# Editing a minibinder against a bacterial nucleotidyltransferase

The target was a bacterial nucleotidyltransferase, or possibly one domain of it: MHAPTPDFYSILEIFSKYKVDFIIVGGVCGVLHGAPVTTFDLDIVHSRAEENLARLLPALKKLEAYYRGRQSQRLKPKLDDLSSPGHHLLMTRFGPLDLLGTIGAGEGYPNLLEQSDEIEIEKMRLRVLTLEKLIEVKEKLGSEKDKAVLPILRQTLLEKGKKRGRDRK

The starting minibinder had 80 residues: GVRALYERALTILDKVRAGGMDFEILDETVAAIRDVKKVPDPKLKSMMFKVLSALLDYDPDDPDEAQKLEDTFEEVLANI

Predicted structure:
Amino acid sequence: MHAPTPDFYSILEIFSKYKVDFIIVGGVCGVLHGAPVTTFDLDIVHSRAEENLARLLPALKKLEAYYRGRQSQRLKPKLDDLSSPGHHLLMTRFGPLDLLGTIGAGEGYPNLLEQSDEIEIEKMRLRVLTLEKLIEVKEKLGSEKDKAVLPILRQTLLEKGKKRGRDRK
Amino acid sequence: GVRALYERALTILDKVRAGGMDFEILDETVAAIRDVKKVPDPKLKSMMFKVLSALLDYDPDDPDEAQKLEDTFEEVLANI
Repeated sequence: MHAPTPDFYSILEIFSKYKVDFIIVGGVCGVLHGAPVTTFDLDIVHSRAEENLARLLPALKKLEAYYRGRQSQRLKPKLDDLSSPGHHLLMTRFGPLDLLGTIGAGEGYPNLLEQSDEIEIEKMRLRVLTLEKLIEVKEKLGSEKDKAVLPILRQTLLEKGKKRGRDRK
Repeated sequence: GVRALYERALTILDKVRAGGMDFEILDETVAAIRDVKKVPDPKLKSMMFKVLSALLDYDPDDPDEAQKLEDTFEEVLANI
């Protein structure tokens, strides 16, 4: 059976209803900044504060989340695992979801909060990593996929700078 | 104190048994978890976090989960 097209909006809506603290990163972050890139999963950095994990766990249950690639085992994320700095590659009823405890040089939610923007999508207030920081993180990772998108992200950043300059003049 | 936090957890348990985990009960559970952070004794802090976290996994329609939750509350009570 062919998997349905991911529905990132439904994932974000559930996280918003449960008041989960997170920052959108990765491909969706690029798209939200206007980059013409294709992405197949939702990547977020979640807050590992105990009170946030207490909200995140029921939200993940509502999403029917389980770890991808675990040999037909549908292992569910546990609170203790979500407190770690590691990465959780999950499948949900609305598509793939990656929970990242840290990114880049080991930076977590408190470190990244100052390098994020608040945006509004369909009445949801969401935090998204700045385009500058997204580029920095992808430069450090050095993967082939990351390297392939960097020119697009850099061009997107340049175009935003030109637009901002004109608006201020 | 720790006993006051334990009694809050029992109140939350009664609410969850009566109608499941809604957003209001979730907010109450999260507030209790925030207050557990203020417990100075690391053993008691860990035990109170354990009981409050177990409420998040509770399914009133699953007798194994109900028993696990009761066992968790009893274990904590014996140590506070």

The site combined target side chains suited to packing (Tyr18, Ala54, Pro58 and Leu79) with many charged ones. On the binder's second helix, Phe23 lay against target Lys17 and Tyr18, Leu26 against Tyr18, Val30 against Glu51 and Arg55, and Ile33 against Glu50. Binder Asp27 formed a salt bridge with target Arg55, Arg34 with Glu51, and Lys37 with both glutamates. On the third helix, binder Phe49 touched target Glu50 and Leu79, Leu56 rested on Ala54 and made a backbone hydrogen bond to Lys61, and Asp57 paired with that same lysine.

All structures here were predicted, and every change in binding was computed rather than measured. Each design was compared with the reference, meaning the best design up to that point.

## Design 1: D27V

Replacing binder Asp27 with valine made predicted binding much weaker. The aspartate had paired with target Arg55, whereas valine is uncharged and its branched side chain is less comfortable in a helix. The new complex could not be modelled with confidence, so either explanation is an inference from the reference.

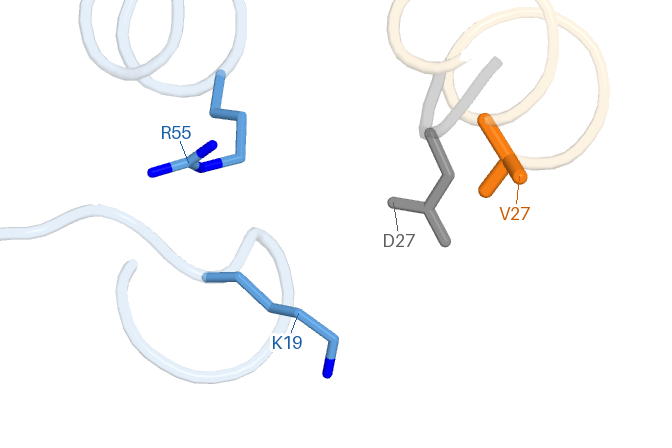
D27V near target Lys19 and Arg55, with the old side chain in gray, the new one in orange and target residues in blue. Each close-up shows one of several predicted models, with close polar atoms joined by dashes; the text follows the consensus of the predictions, so the two can differ.

## Design 2: L26W

With tryptophan at binder position 26, the design ranked far lower. Leu26 had packed from the second helix onto target Tyr18, and the variant had no reliable placement on the target. The large, rigid indole probably needed more room than this spot offered.

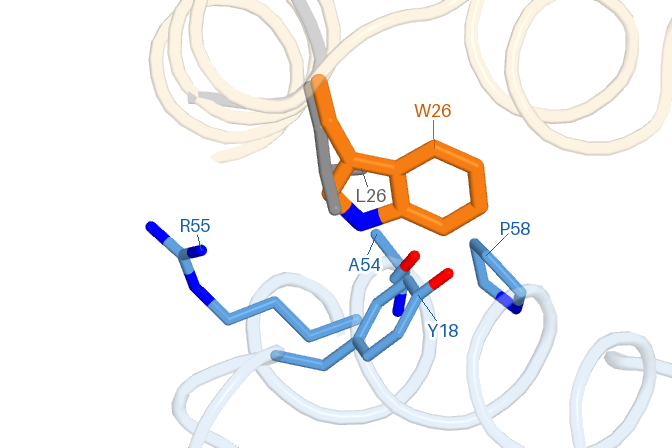
L26W laid onto the earlier design's pose, beside target Tyr18, Ala54, Arg55 and Pro58.

## Design 3: D27L

Leucine in place of binder Asp27 was predicted to diminish binding sharply, and left the binding mode uncertain. Leucine suits a helix well, so valine's poor helix preference could hardly explain both results. The common factor was removal of the carboxylate facing target Arg55, which suggested that the salt bridge mattered.

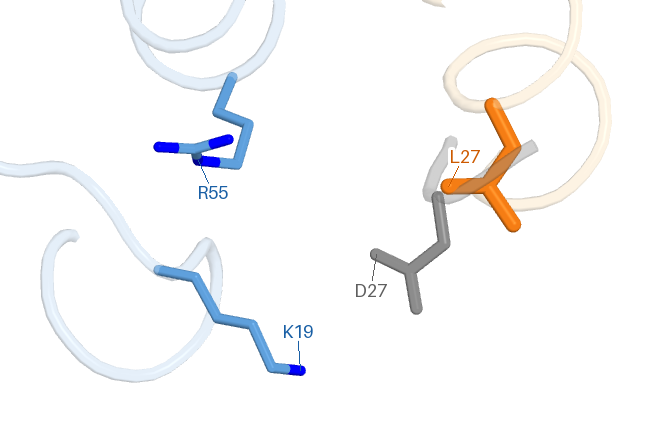
D27L with target Lys19 and Arg55.

## Design 4: S53A

Changing Ser53 to alanine on the binder's third helix had a positive predicted effect. The serine had only grazed target Leu79, while alanine packed against it. Dropping a hydroxyl beside a hydrocarbon side chain plausibly improved the match, and alanine also favors a helix.

Elsewhere, binder Met21 gained contact with target Pro58, Leu26 with Arg55, and Leu56 with Leu79, although the salt bridge from binder Asp57 to target Lys61 disappeared. The benefit may thus have been spread across the interface. This design became the reference, and S53A was carried forward.

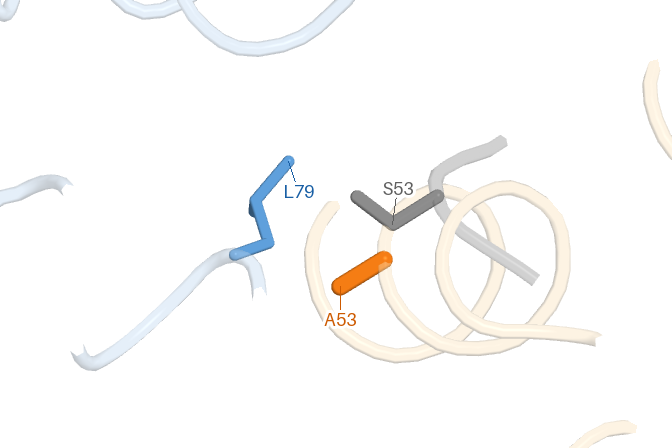
S53A next to target Leu79.

## Design 5: D57N

Predicted binding fell steeply when binder Asp57, on the third helix, became asparagine. In the reference, the aspartate lay against target Lys78 and Leu79 and hydrogen-bonded to the Leu79 backbone. Asparagine is similar in size but neutral, so it may have been a poorer acceptor and a poorer partner for the nearby lysines. There was no trustworthy pose in which to check this.

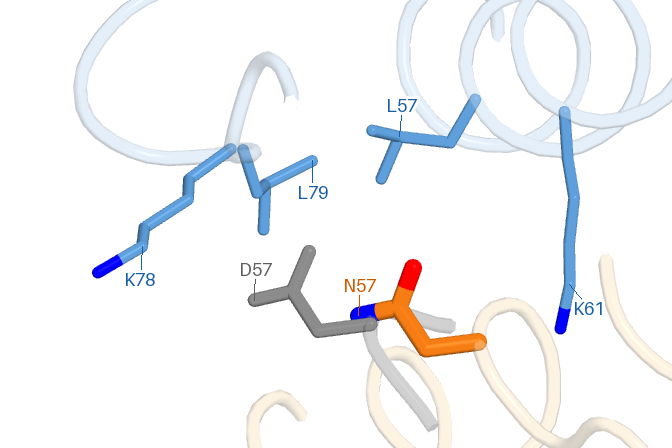
D57N among target Leu57, Lys61, Lys78 and Leu79.

## Design 6: L56Y

Tyrosine at binder position 56 was predicted to be very harmful. Leu56, also on the third helix, had packed against target Ala54 and Leu79 while its backbone bonded to Lys61. The variant's contacts were unreliable, but a long ring with a polar tip seemed a poor fit for that small nonpolar patch.

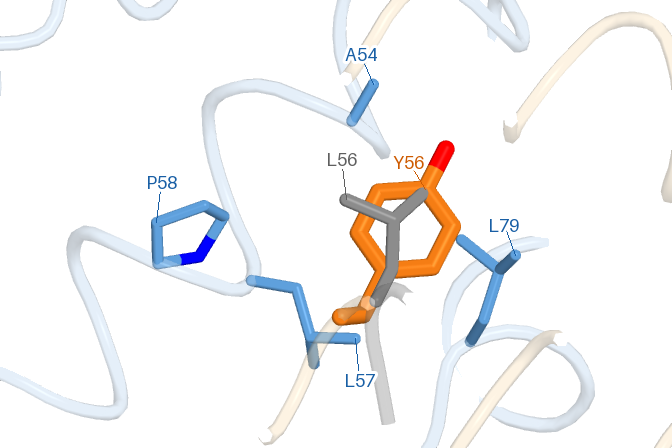
L56Y with target Ala54, Leu57, Pro58 and Leu79.

## Design 7: V39S

Swapping binder Val39 for serine was predicted to be harmless, with the ranking about unchanged. Neither residue made a consistent target contact from this loop, which probably explained the indifference to polarity. The edit was not kept.

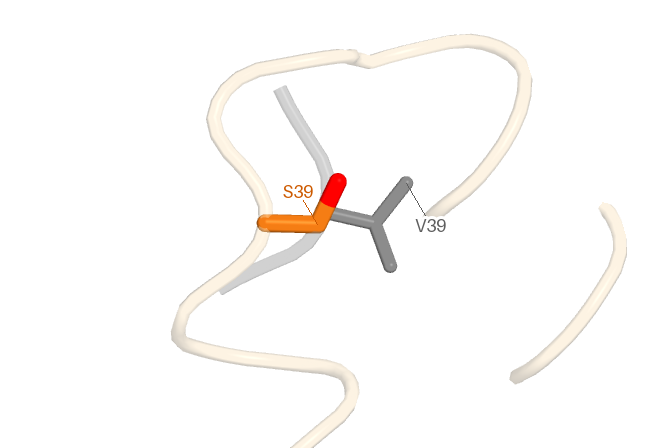
V39S, with no target residue close enough to be drawn.

## Design 8: F23L

The design with leucine replacing binder Phe23 ranked about level with the reference. From the second helix, leucine touched target Lys17 and Tyr18 just as phenylalanine had. A hydrophobic side chain apparently sufficed without an aromatic ring. The reference retained Phe23.

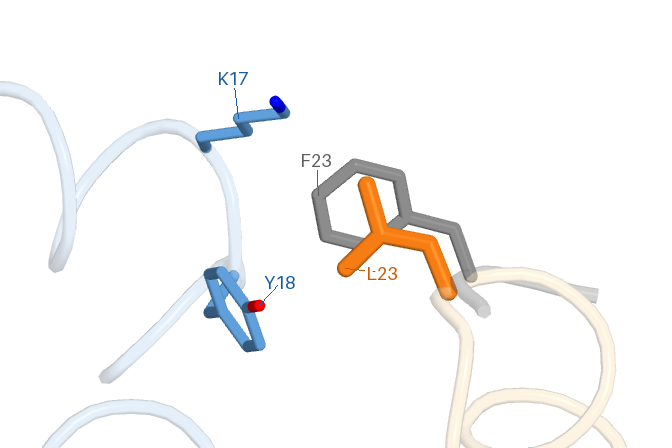
F23L beside target Lys17 and Tyr18.

## Design 9: D59K

Reversing the charge of binder Asp59 with lysine gave weaker predicted binding. This loop aspartate had formed a salt bridge with target Lys76. The lysine found no lasting partner, consistent with like charges avoiding each other.

Other contacts shifted too. Binder Asp27 gained a salt bridge to target Lys19, Asp57 regained its bridge to Lys61, and Phe49 touched Leu79 again. Packing was lost from binder Met21 to target Pro58, Leu26 to Arg55, and Arg34 to Glu51. The gains evidently did not offset the losses.

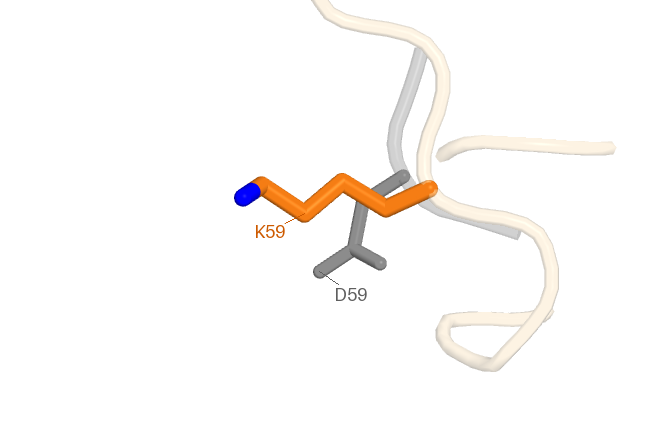
D59K with the old binder laid onto the new pose and no target residue near enough to be drawn.

## Design 10: L26F

Phenylalanine at binder position 26 had a strongly negative predicted effect. The reference leucine contacted both target Tyr18 and Arg55, while the variant could not be placed convincingly. Together with L26W, this suggested that the space did not accommodate aromatic bulk, even with a tyrosine next door.

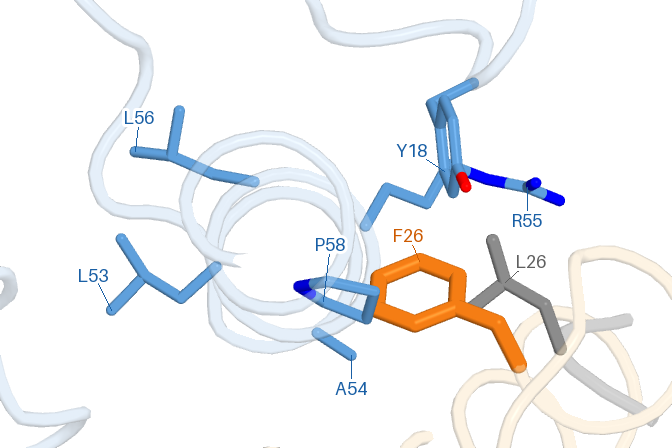
L26F laid onto the earlier design's pose, with target Tyr18, Ala54, Arg55 and Pro58 among the residues drawn.

## Design 11: V30A

Trimming binder Val30 to alanine sent the design far down the ranking, and no dependable complex emerged. Valine had packed from the second helix against target Glu51 and Arg55. Charged residues have hydrocarbon stems that offer useful packing surface, and alanine was probably too short to cover them.

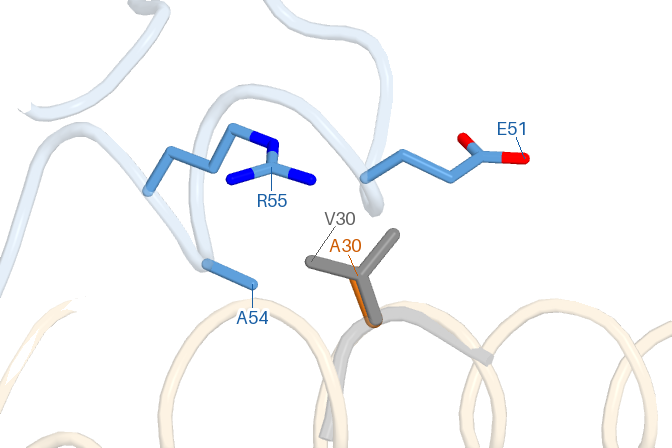
V30A laid onto the earlier design's pose, near target Glu51, Ala54 and Arg55.

## Design 12: F49I

Isoleucine in place of binder Phe49 was predicted to diminish binding. The ring had reached from the third helix to target Glu50, but the shorter isoleucine held no regular contact. Binder Met21 also lost its packing against target Pro58, Leu56 against Leu79, and Asp57 against Lys78. The ring's reach may have helped seat the binder as a whole.

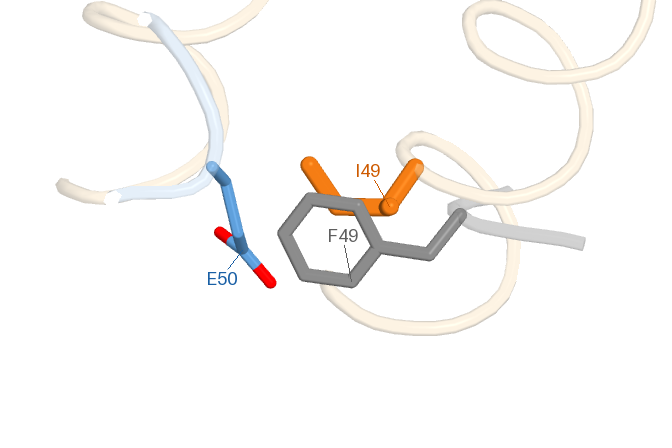
F49I next to target Glu50.

## Design 13: L56F

The design with phenylalanine at binder position 56 ranked far below the reference. Leucine's fit against target Ala54 and Leu79 gave way to an uncertain pose. Since phenylalanine lacks tyrosine's hydroxyl, ring size or shape was the likelier problem in both aromatic variants.

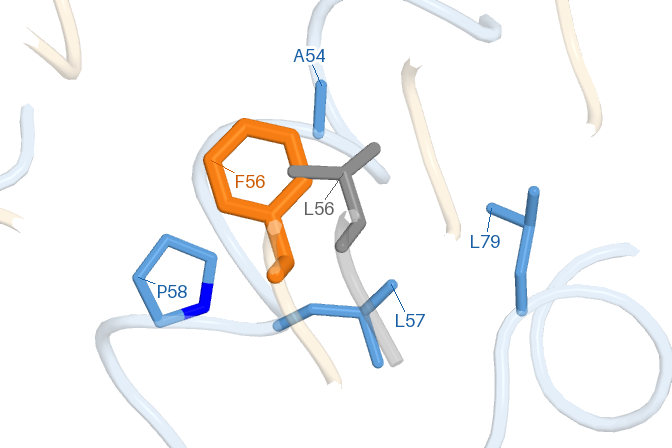
L56F among target Ala54, Leu57, Pro58 and Leu79.

## Design 14: L56Q

Predicted binding was much weaker with glutamine replacing binder Leu56, again without a credible complex. Glutamine is flexible and closer to leucine in size, but would bring a polar amide to target Ala54 and Leu79. The position appeared to need both nonpolar character and a compact shape.

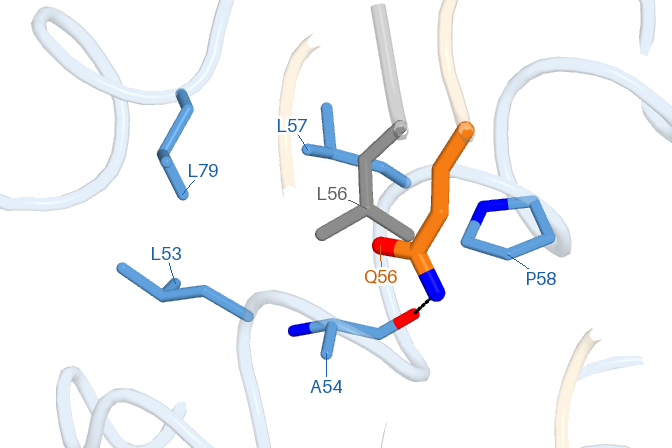
L56Q with target Leu53, Ala54, Leu57, Pro58 and Leu79.

## Design 15: L26I

Changing binder Leu26 to isoleucine was predicted to boost binding greatly. Isoleucine kept the contacts with target Tyr18 and Arg55 and added Pro58, while binder Lys37 gained packing against target Glu50. Leucine and isoleucine are isomers, so the benefit probably came from shape: branching nearer the backbone may have filled the space without the bulk of phenylalanine or tryptophan. The edit was kept.

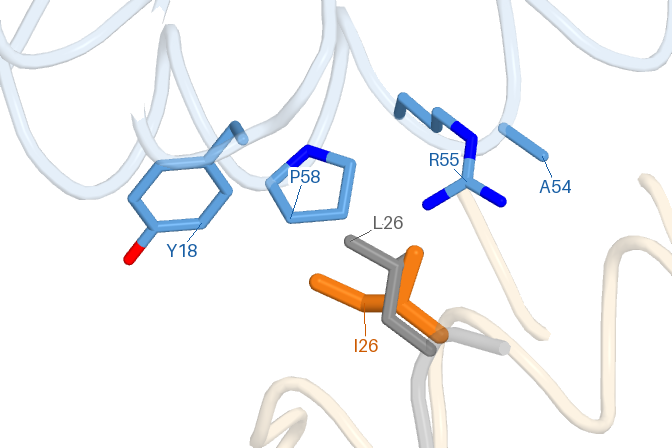
L26I beside target Tyr18, Ala54, Arg55 and Pro58.

## The final design: S53A and L26I

The best design combined S53A with L26I. It ranked far higher than the start and had a confidently predicted interface.

Its sequence was: GVRALYERALTILDKVRAGGMDFEIIDETVAAIRDVKKVPDPKLKSMMFKVLAALLDYDPDDPDEAQKLEDTFEEVLANI

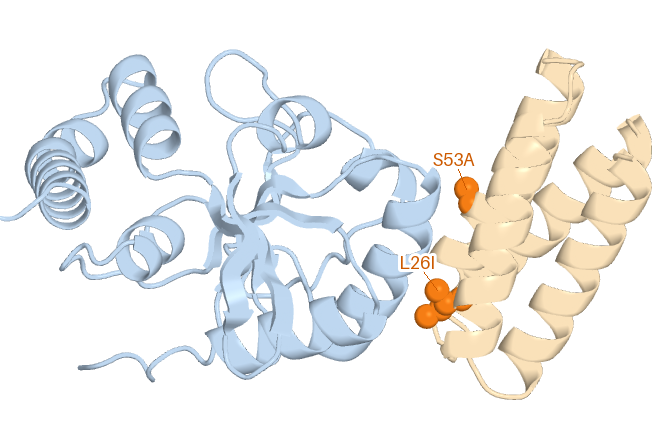
The final complex, with the target in pale blue, the binder in pale orange and the side chains changed by L26I and S53A as orange spheres.

## What this target wants from a binder

The predictions favored closely fitted aliphatic side chains on the binder: Ile26 against target Tyr18, Arg55 and Pro58, Val30 against Glu51 and Arg55, Ala53 against Leu79, and Leu56 against Ala54 and Leu79. Binder position 49 did better with phenylalanine than isoleucine, whereas position 23 accepted phenylalanine or leucine, and loop position 39 tolerated serine.

Around that packing, they favored acidic binder residues: Asp27 for target Arg55, Asp57 for the Leu79 backbone beside Lys78, and Asp59 for Lys76. The final model also paired binder Lys37 with target Glu50 and Glu51, and binder Glu65 with target Lys78, though no edit tested those positions.

For stronger predicted binding, the changes to avoid were aromatic rings at binder positions 26 and 56, a polar amide at 56, a shorter side chain at 30, and loss of the negative charge at 27, 57 or 59.